The target is a bacterial NusG-like N-terminal domain-containing protein.

Target sequence: MAMFVHLTTESRTSRVQRNGIVRLRKAVGSLPGGVYAVPAARNFYASHQWLRELKRRNQGPIAGIYFRVPDEQPVWLGHYGQVHRLVSAAEAIAQFMTADDPLGWQVVIPRRIEAKEIHKIRRLPQVIGWRFSPKAKGKPPFCTCKFCTRGDFGSAKLRKRLSSPDDECN

Starting binder: MTFEELLEEFNFIHMKIFQVPPEDDKKYKELMAELREVVEELIEAFEREKITDPDKIELYNELKQDLKILKKYEKDWKKEQ

Here is the predicted structure of the unmutated complex.
Amino acid sequence: MAMFVHLTTESRTSRVQRNGIVRLRKAVGSLPGGVYAVPAARNFYASHQWLRELKRRNQGPIAGIYFRVPDEQPVWLGHYGQVHRLVSAAEAIAQFMTADDPLGWQVVIPRRIEAKEIHKIRRLPQVIGWRFSPKAKGKPPFCTCKFCTRGDFGSAKLRKRLSSPDDECN
Amino acid sequence: MTFEELLEEFNFIHMKIFQVPPEDDKKYKELMAELREVVEELIEAFEREKITDPDKIELYNELKQDLKILKKYEKDWKKEQ
Repeated sequence: MAMFVHLTTESRTSRVQRNGIVRLRKAVGSLPGGVYAVPAARNFYASHQWLRELKRRNQGPIAGIYFRVPDEQPVWLGHYGQVHRLVSAAEAIAQFMTADDPLGWQVVIPRRIEAKEIHKIRRLPQVIGWRFSPKAKGKPPFCTCKFCTRGDFGSAKLRKRLSSPDDECN
Repeated sequence: MTFEELLEEFNFIHMKIFQVPPEDDKKYKELMAELREVVEELIEAFEREKITDPDKIELYNELKQDLKILKKYEKDWKKEQ
């Protein structure tokens, strides 16, 4: 069984516990439709970047929905801005874990996740420092500027030296 | 510890929290309690150092709001046993 985590607002978790993950994102351009997730692996930076992007667009606390699907489950794997490939869930995890730079990688399960497939709902820390910064709101997804990737409020000099529209997080 | 030193500890604890397997609730709750303690120390250090940086003021306000949430989690976990 392949395990993934779907990030959502805590306010939705009661409905998810009862009904599963039933709201699918619609396909838009190169982005496939389905349940957006990442492997439930020890890749802090990949999960942390997705948490940051979700906080930029949503109010309230974020929770992680851990769920299992069969290893043979077809899923879309890719970077958020690129064409995705249909692979097995097990293969998606293997490629994700061996990637040189998994930043911006995601897995999209093209179906609902049933309540019985949910392993755990984990409440996440809400104090994410630079990720909750009001100045980070409205920046592009997966902003790679040194401020957004370093998470250091003490880097004001660095932010000023890097002030351009494409790199600015404040 | 200074506010800046506490921010480093805060980031380090976050890294550890996101690495806890979903099966290990005990370790997760222990680290979340450590995070709450560091958040309390950050608030205290901010006030003690009389920080006026606008970005740090915004973080301070976020920390105060999120402290309430962290405390609620600990209270709720106590009830869920």

All structures and binding changes here were computed by a structure prediction model, and none was measured.

The first candidate was Y28D+E62F. Binder Y28, in helix 2, lay against target R122 and R123 and hydrogen bonded to the R123 backbone, while E62, in helix 3, grazed target G129. Predicted affinity decreased, so the starting design remained the baseline. D28 formed a salt bridge with R122, F62 only brushed V127, and the binder's V20 and P21 lost backbone hydrogen bonds to R122. A charge pair may have been a poor substitute for a ring against the arginines, though either mutation could be responsible.

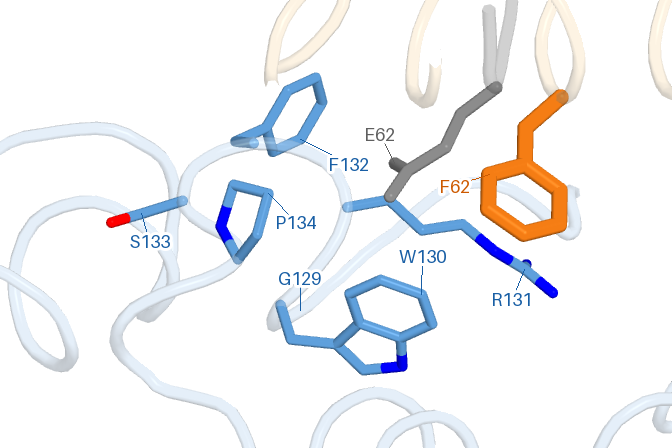
E62F near target G129 to P134, with the old side chain gray, the new one orange and target residues blue. In every panel, a dashed line is a polar contact in that particular model; a bond that most other predictions lack is treated as absent in the text.

Next came L35M+Y73R. L35, in helix 2, touched target P125, and Y73, in helix 3, rested against target R123 and hydrogen bonded to Q126. The pair was predicted to be damaging. M35 hardly reached P125. R73 bonded to target E10 and the L124 backbone, but put a positive charge beside R123. Repulsion or looser packing could explain the loss.

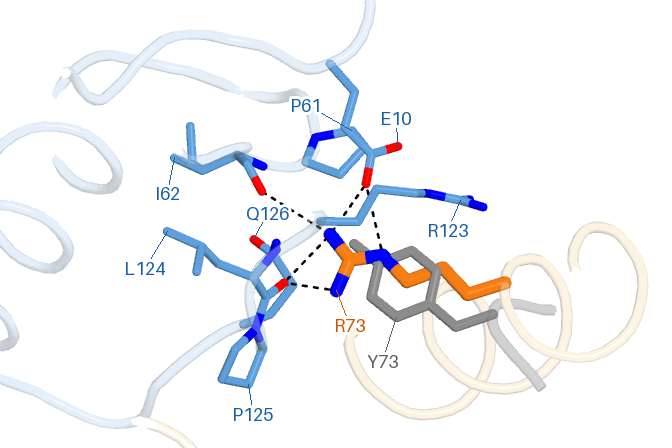
Y73R with target E10, R123, L124 and Q126.

Y28F removed the hydroxyl from the tyrosine lying against target R122 and R123. Predicted affinity held steady, and the baseline stayed. F28 kept the R122 contact but lost the hydrogen bond to R123, suggesting that this bond was dispensable.

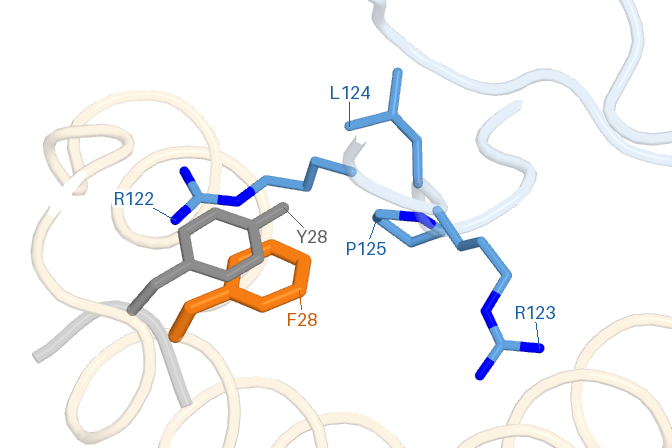
Y28F beside target R122 to P125.

M32D replaced a helix 2 methionine that sat against target P125. Predicted affinity fell sharply, and the model could no longer place the binder reliably. Burying a carboxylate against a nonpolar proline ring would probably be costly, and aspartate also favors helices less than methionine does.

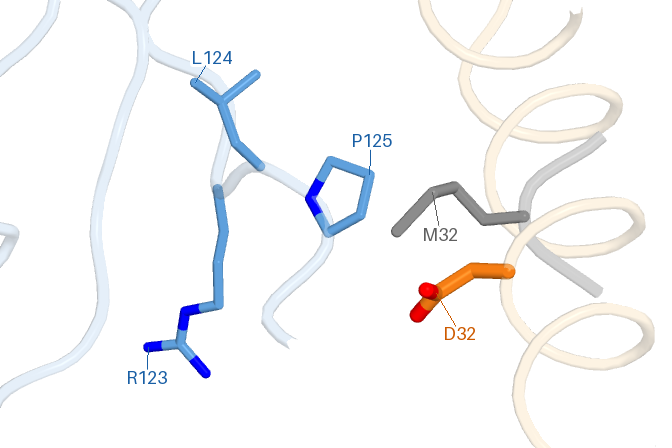
M32D near target R123, L124 and P125.

E58L changed a helix 3 glutamate touching target P134. It was predicted to be tolerated, without gain, and was not kept. L58 found no consistent partner, so the P134 contact apparently mattered little.

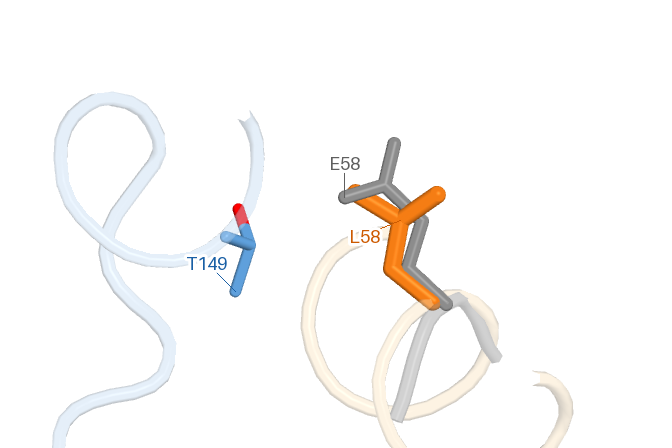
E58L near target T149, with the old binder laid onto the new pose.

In Q19E, the original glutamine at the end of helix 1 just reached target R42. Predicted affinity hardly moved. E19 settled against R42, but the opposite charges formed no salt bridge, and the baseline stood.

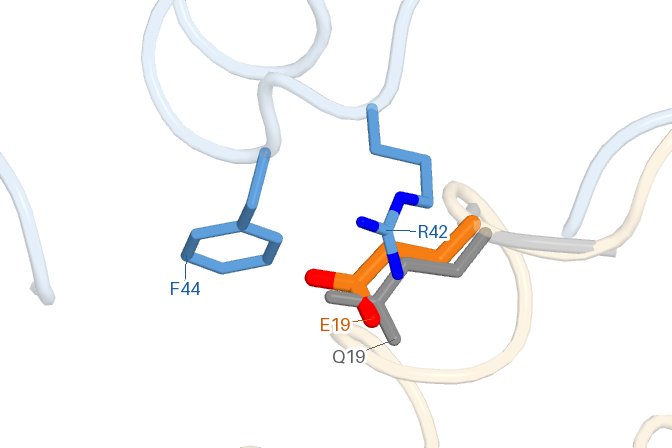
Q19E with target R42 and F44.

F18L+Q19S altered the same glutamine along with F18, which contacted target F44, L51 and P125. Again, predicted affinity was essentially unchanged, and neither mutation was retained. L18 met S47, H48 and L51, while S19 touched F44. This end of the helix seemed able to trade contacts without needing the large ring.

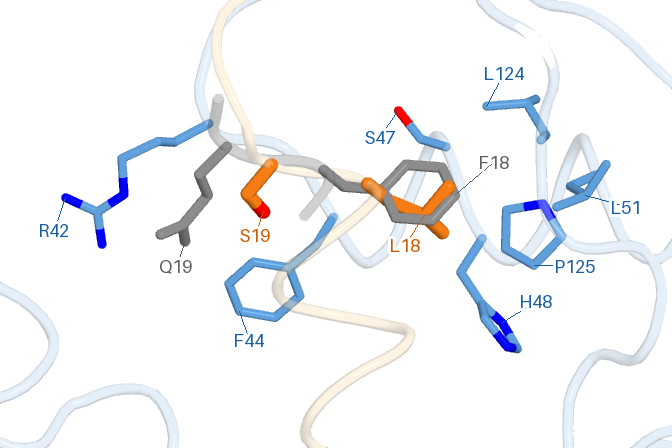
F18L+Q19S among target R42, F44, S47, H48, L51 and P125.

The next candidate was H14R+L70A. H14, in helix 1, nestled against target P125 and I128, whereas L70, in helix 3, had no regular target contact. Predicted affinity decreased steeply, leaving no trustworthy binding arrangement. A long, charged arginine may not suit that nonpolar patch, or trimming L70 may have weakened the binder's own fold.

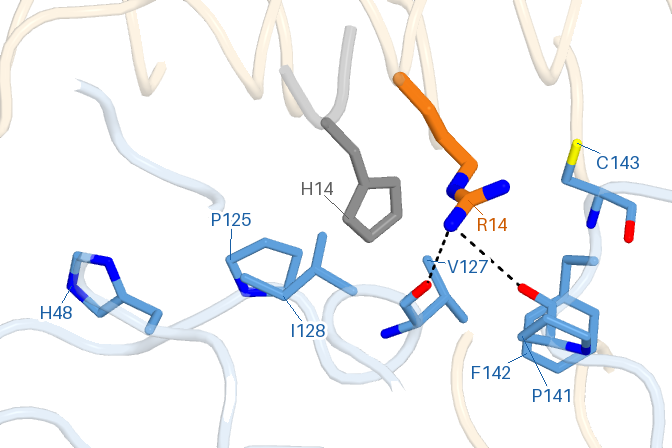
H14R near target H48, P125, V127 and I128.

E58R+E62T revisited the glutamates that touched target P134 and grazed G129. The combination was predicted to be neutral and was set aside. Neither new residue engaged the target consistently, another hint that this stretch contributed little in the starting pose.

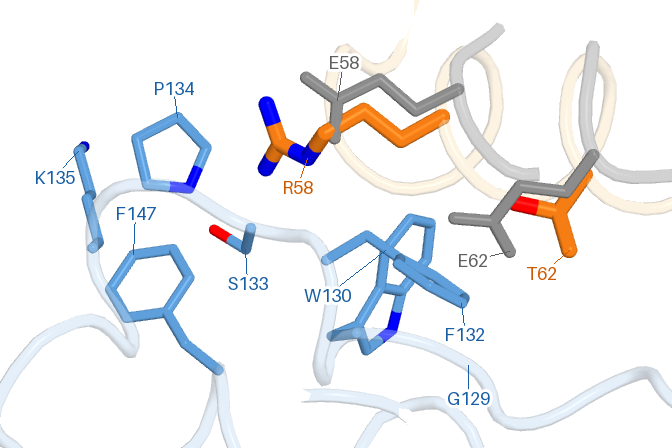
E58R+E62T near target G129, P134 and K135.

P21S changed a proline in the loop after helix 1 whose backbone hydrogen bonded to target R122. Predicted affinity stayed level, leaving the baseline in place. S21 kept the bond, plausibly because it needed only the main chain, although neighboring P22 lost its own bond to R122.

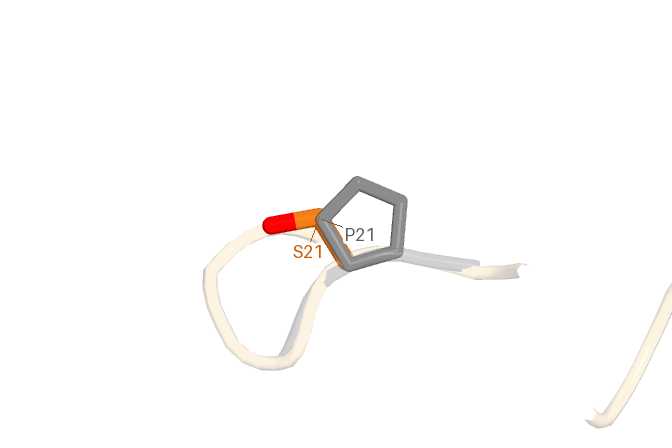
P21S, with no target residue close enough to be drawn.

F18G+D66E removed the ring contacting target F44, L51 and P125, and lengthened a helix 3 aspartate lying against Q126 and V127. Predicted affinity rose, and this became the baseline. The binder shifted, with G18 only skimming F44, while its H14 and M15 met target Y45 and its I17 met F44. E66 added a P125 contact and a hydrogen bond to the Q126 backbone. Glutamate's longer reach and the room left by the ring may both have helped, but neither mutation was tested alone.

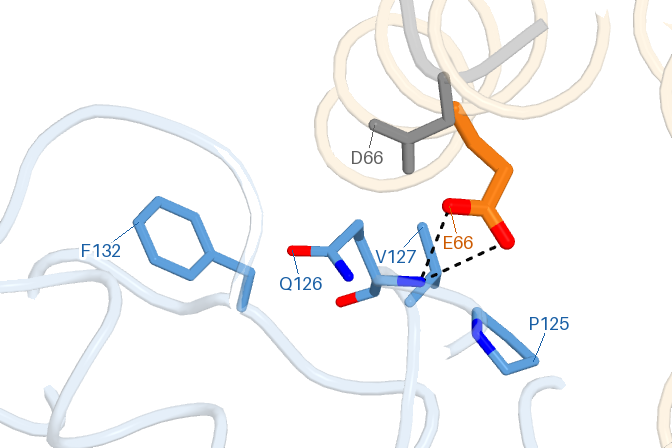
D66E against target P125, Q126 and V127.

On that background, M15F replaced a helix 1 methionine now touching target N43 and Y45. It was predicted to be advantageous and was carried forward. The pose moved again and binder E58 paired with target R131, yet F15 itself had no stable target contact. The contacts did not clearly explain the gain, which may have come from repositioning.

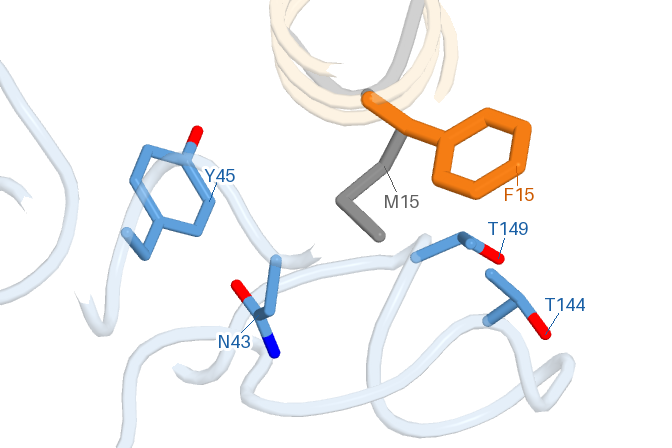
M15F near target N43, Y45, T144 and T149.

H14L changed a histidine that by then contacted target F44, Y45 and P125 and hydrogen bonded to Y45. Predicted affinity fell, so histidine stayed. L14 touched Y45, P125 and I128, but lost F44 and the hydrogen bond. The site seemed to reward a compact ring that could both pack and hydrogen bond, which would also fit the earlier arginine result.

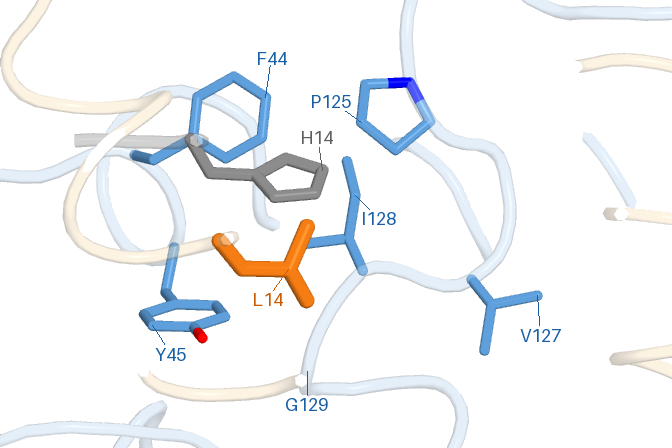
H14L among target F44, Y45, P125 and I128.

I69L+K72R made two conservative swaps in helix 3, where I69 touched target P61 and Q126, and K72 sat near the like charge of target R123. Predicted affinity increased, and both joined the baseline. L69 kept the same partners, while R72, still near R123, formed a salt bridge with target E10. Binder E80 also paired with R123, though Y73 lost its hydrogen bond to Q126. The new charge pairs were a plausible cause, but a better leucine fit could have contributed.

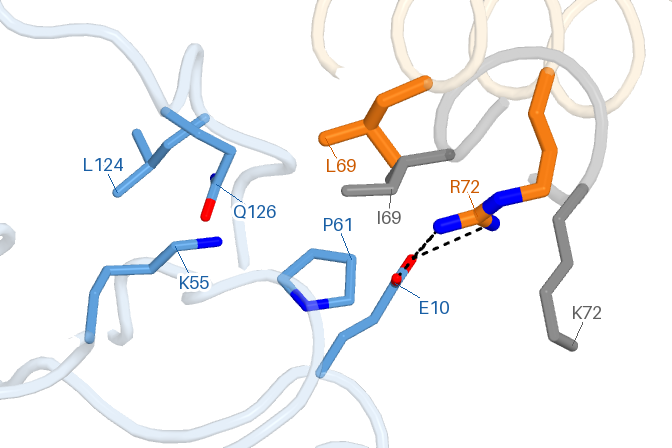
I69L+K72R with target E10, P61 and Q126.

E8V replaced a helix 1 glutamate that lay against target K157 in a salt bridge. Predicted affinity showed no real change, and the mutation was dropped. V8 made no lasting target contact, suggesting that the bridge was worth little.

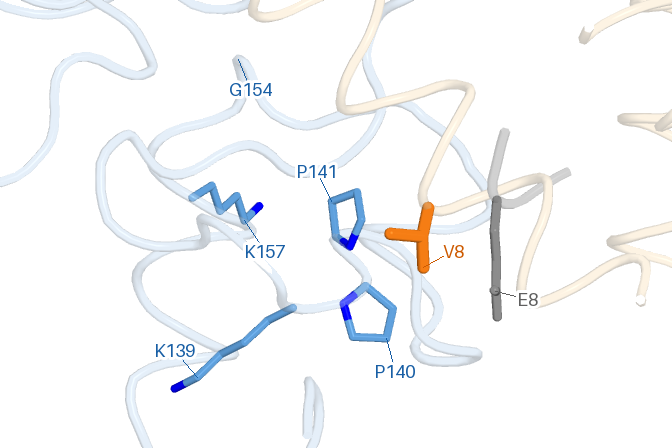
E8V near target P140, P141 and K157.

E8N put a neutral polar residue in place of that same K157 partner. This too was predicted to be tolerated, and the baseline kept its glutamate. N8 merely brushed target C169, again implying that the charge pair was optional.

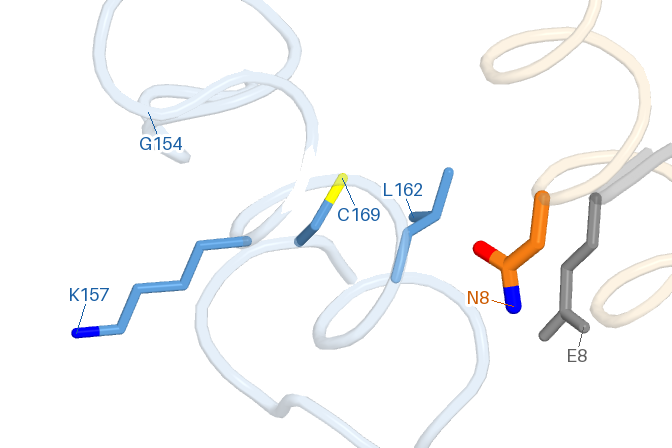
E8N near target K157, L162 and C169.

In V20M+Y73F, loop residue V20 had lightly touched target R122, while Y73 rested against R123 and L124 and hydrogen bonded to the L124 backbone. Predicted affinity decreased, and the pair was discarded. M20 still only grazed R122, and binder E23 gained a salt bridge with target R68. F73 kept R123 but lost both interactions with L124. The missing hydroxyl was a reasonable suspect, though V20M could not be excluded.

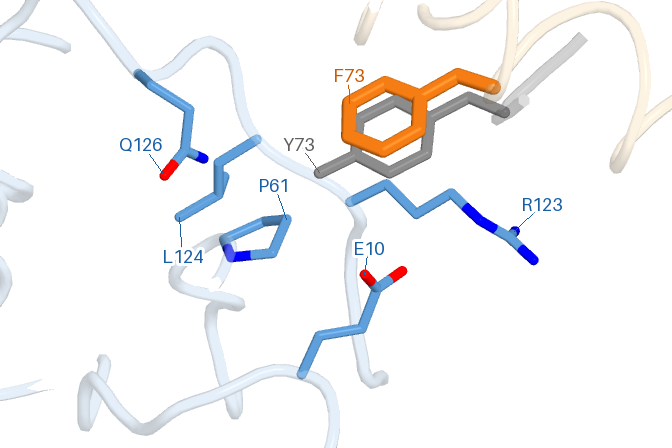
Y73F with target R123, L124 and Q126.

The best design combined M15F+F18G+D66E+I69L+K72R. Its predicted affinity was far higher than at the start, and its interface was modelled with confidence.

Final binder: MTFEELLEEFNFIHFKIGQVPPEDDKKYKELMAELREVVEELIEAFEREKITDPDKIELYNELKQELKLLKRYEKDWKKEQ

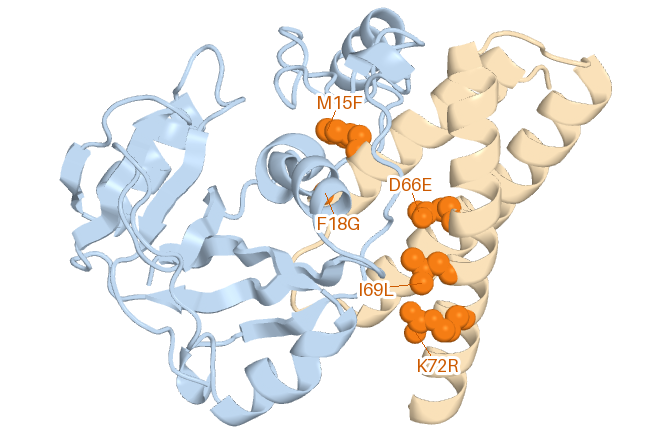
The whole final complex, with the target pale blue, the binder pale orange and side chains differing from the start shown as orange spheres.

Overall, the predictions favored a binder that covered the target's R122 to V127 segment and reached F44 and Y45. Target P125 was surrounded by binder H14, M32, L35 and E66. The clearest single-site preferences were nonpolar methionine over aspartate at 32, histidine over leucine at 14, and phenylalanine over methionine at 15, where the ring finally rested against target L162. Beside target R122 and R123, the predictions favored either aromatic ring tried at binder position 28 and, less certainly, tyrosine at 73.

The favored pairs were glycine at 18 with a glutamate at 66 that reached the target's Q126 backbone, and leucine at 69 with an arginine at 72 that reached target E10. Binder acids D25, D76 and E80 complemented target K120 and R123, though none was varied. Positions 8, 19, 21 and 58 were permissive when tested. The predictions argued most strongly against a charge at 32 and against H14R+L70A, and also against trading the rings at 28 or 73 for charges, since both candidates that did so lost predicted affinity despite new salt bridges.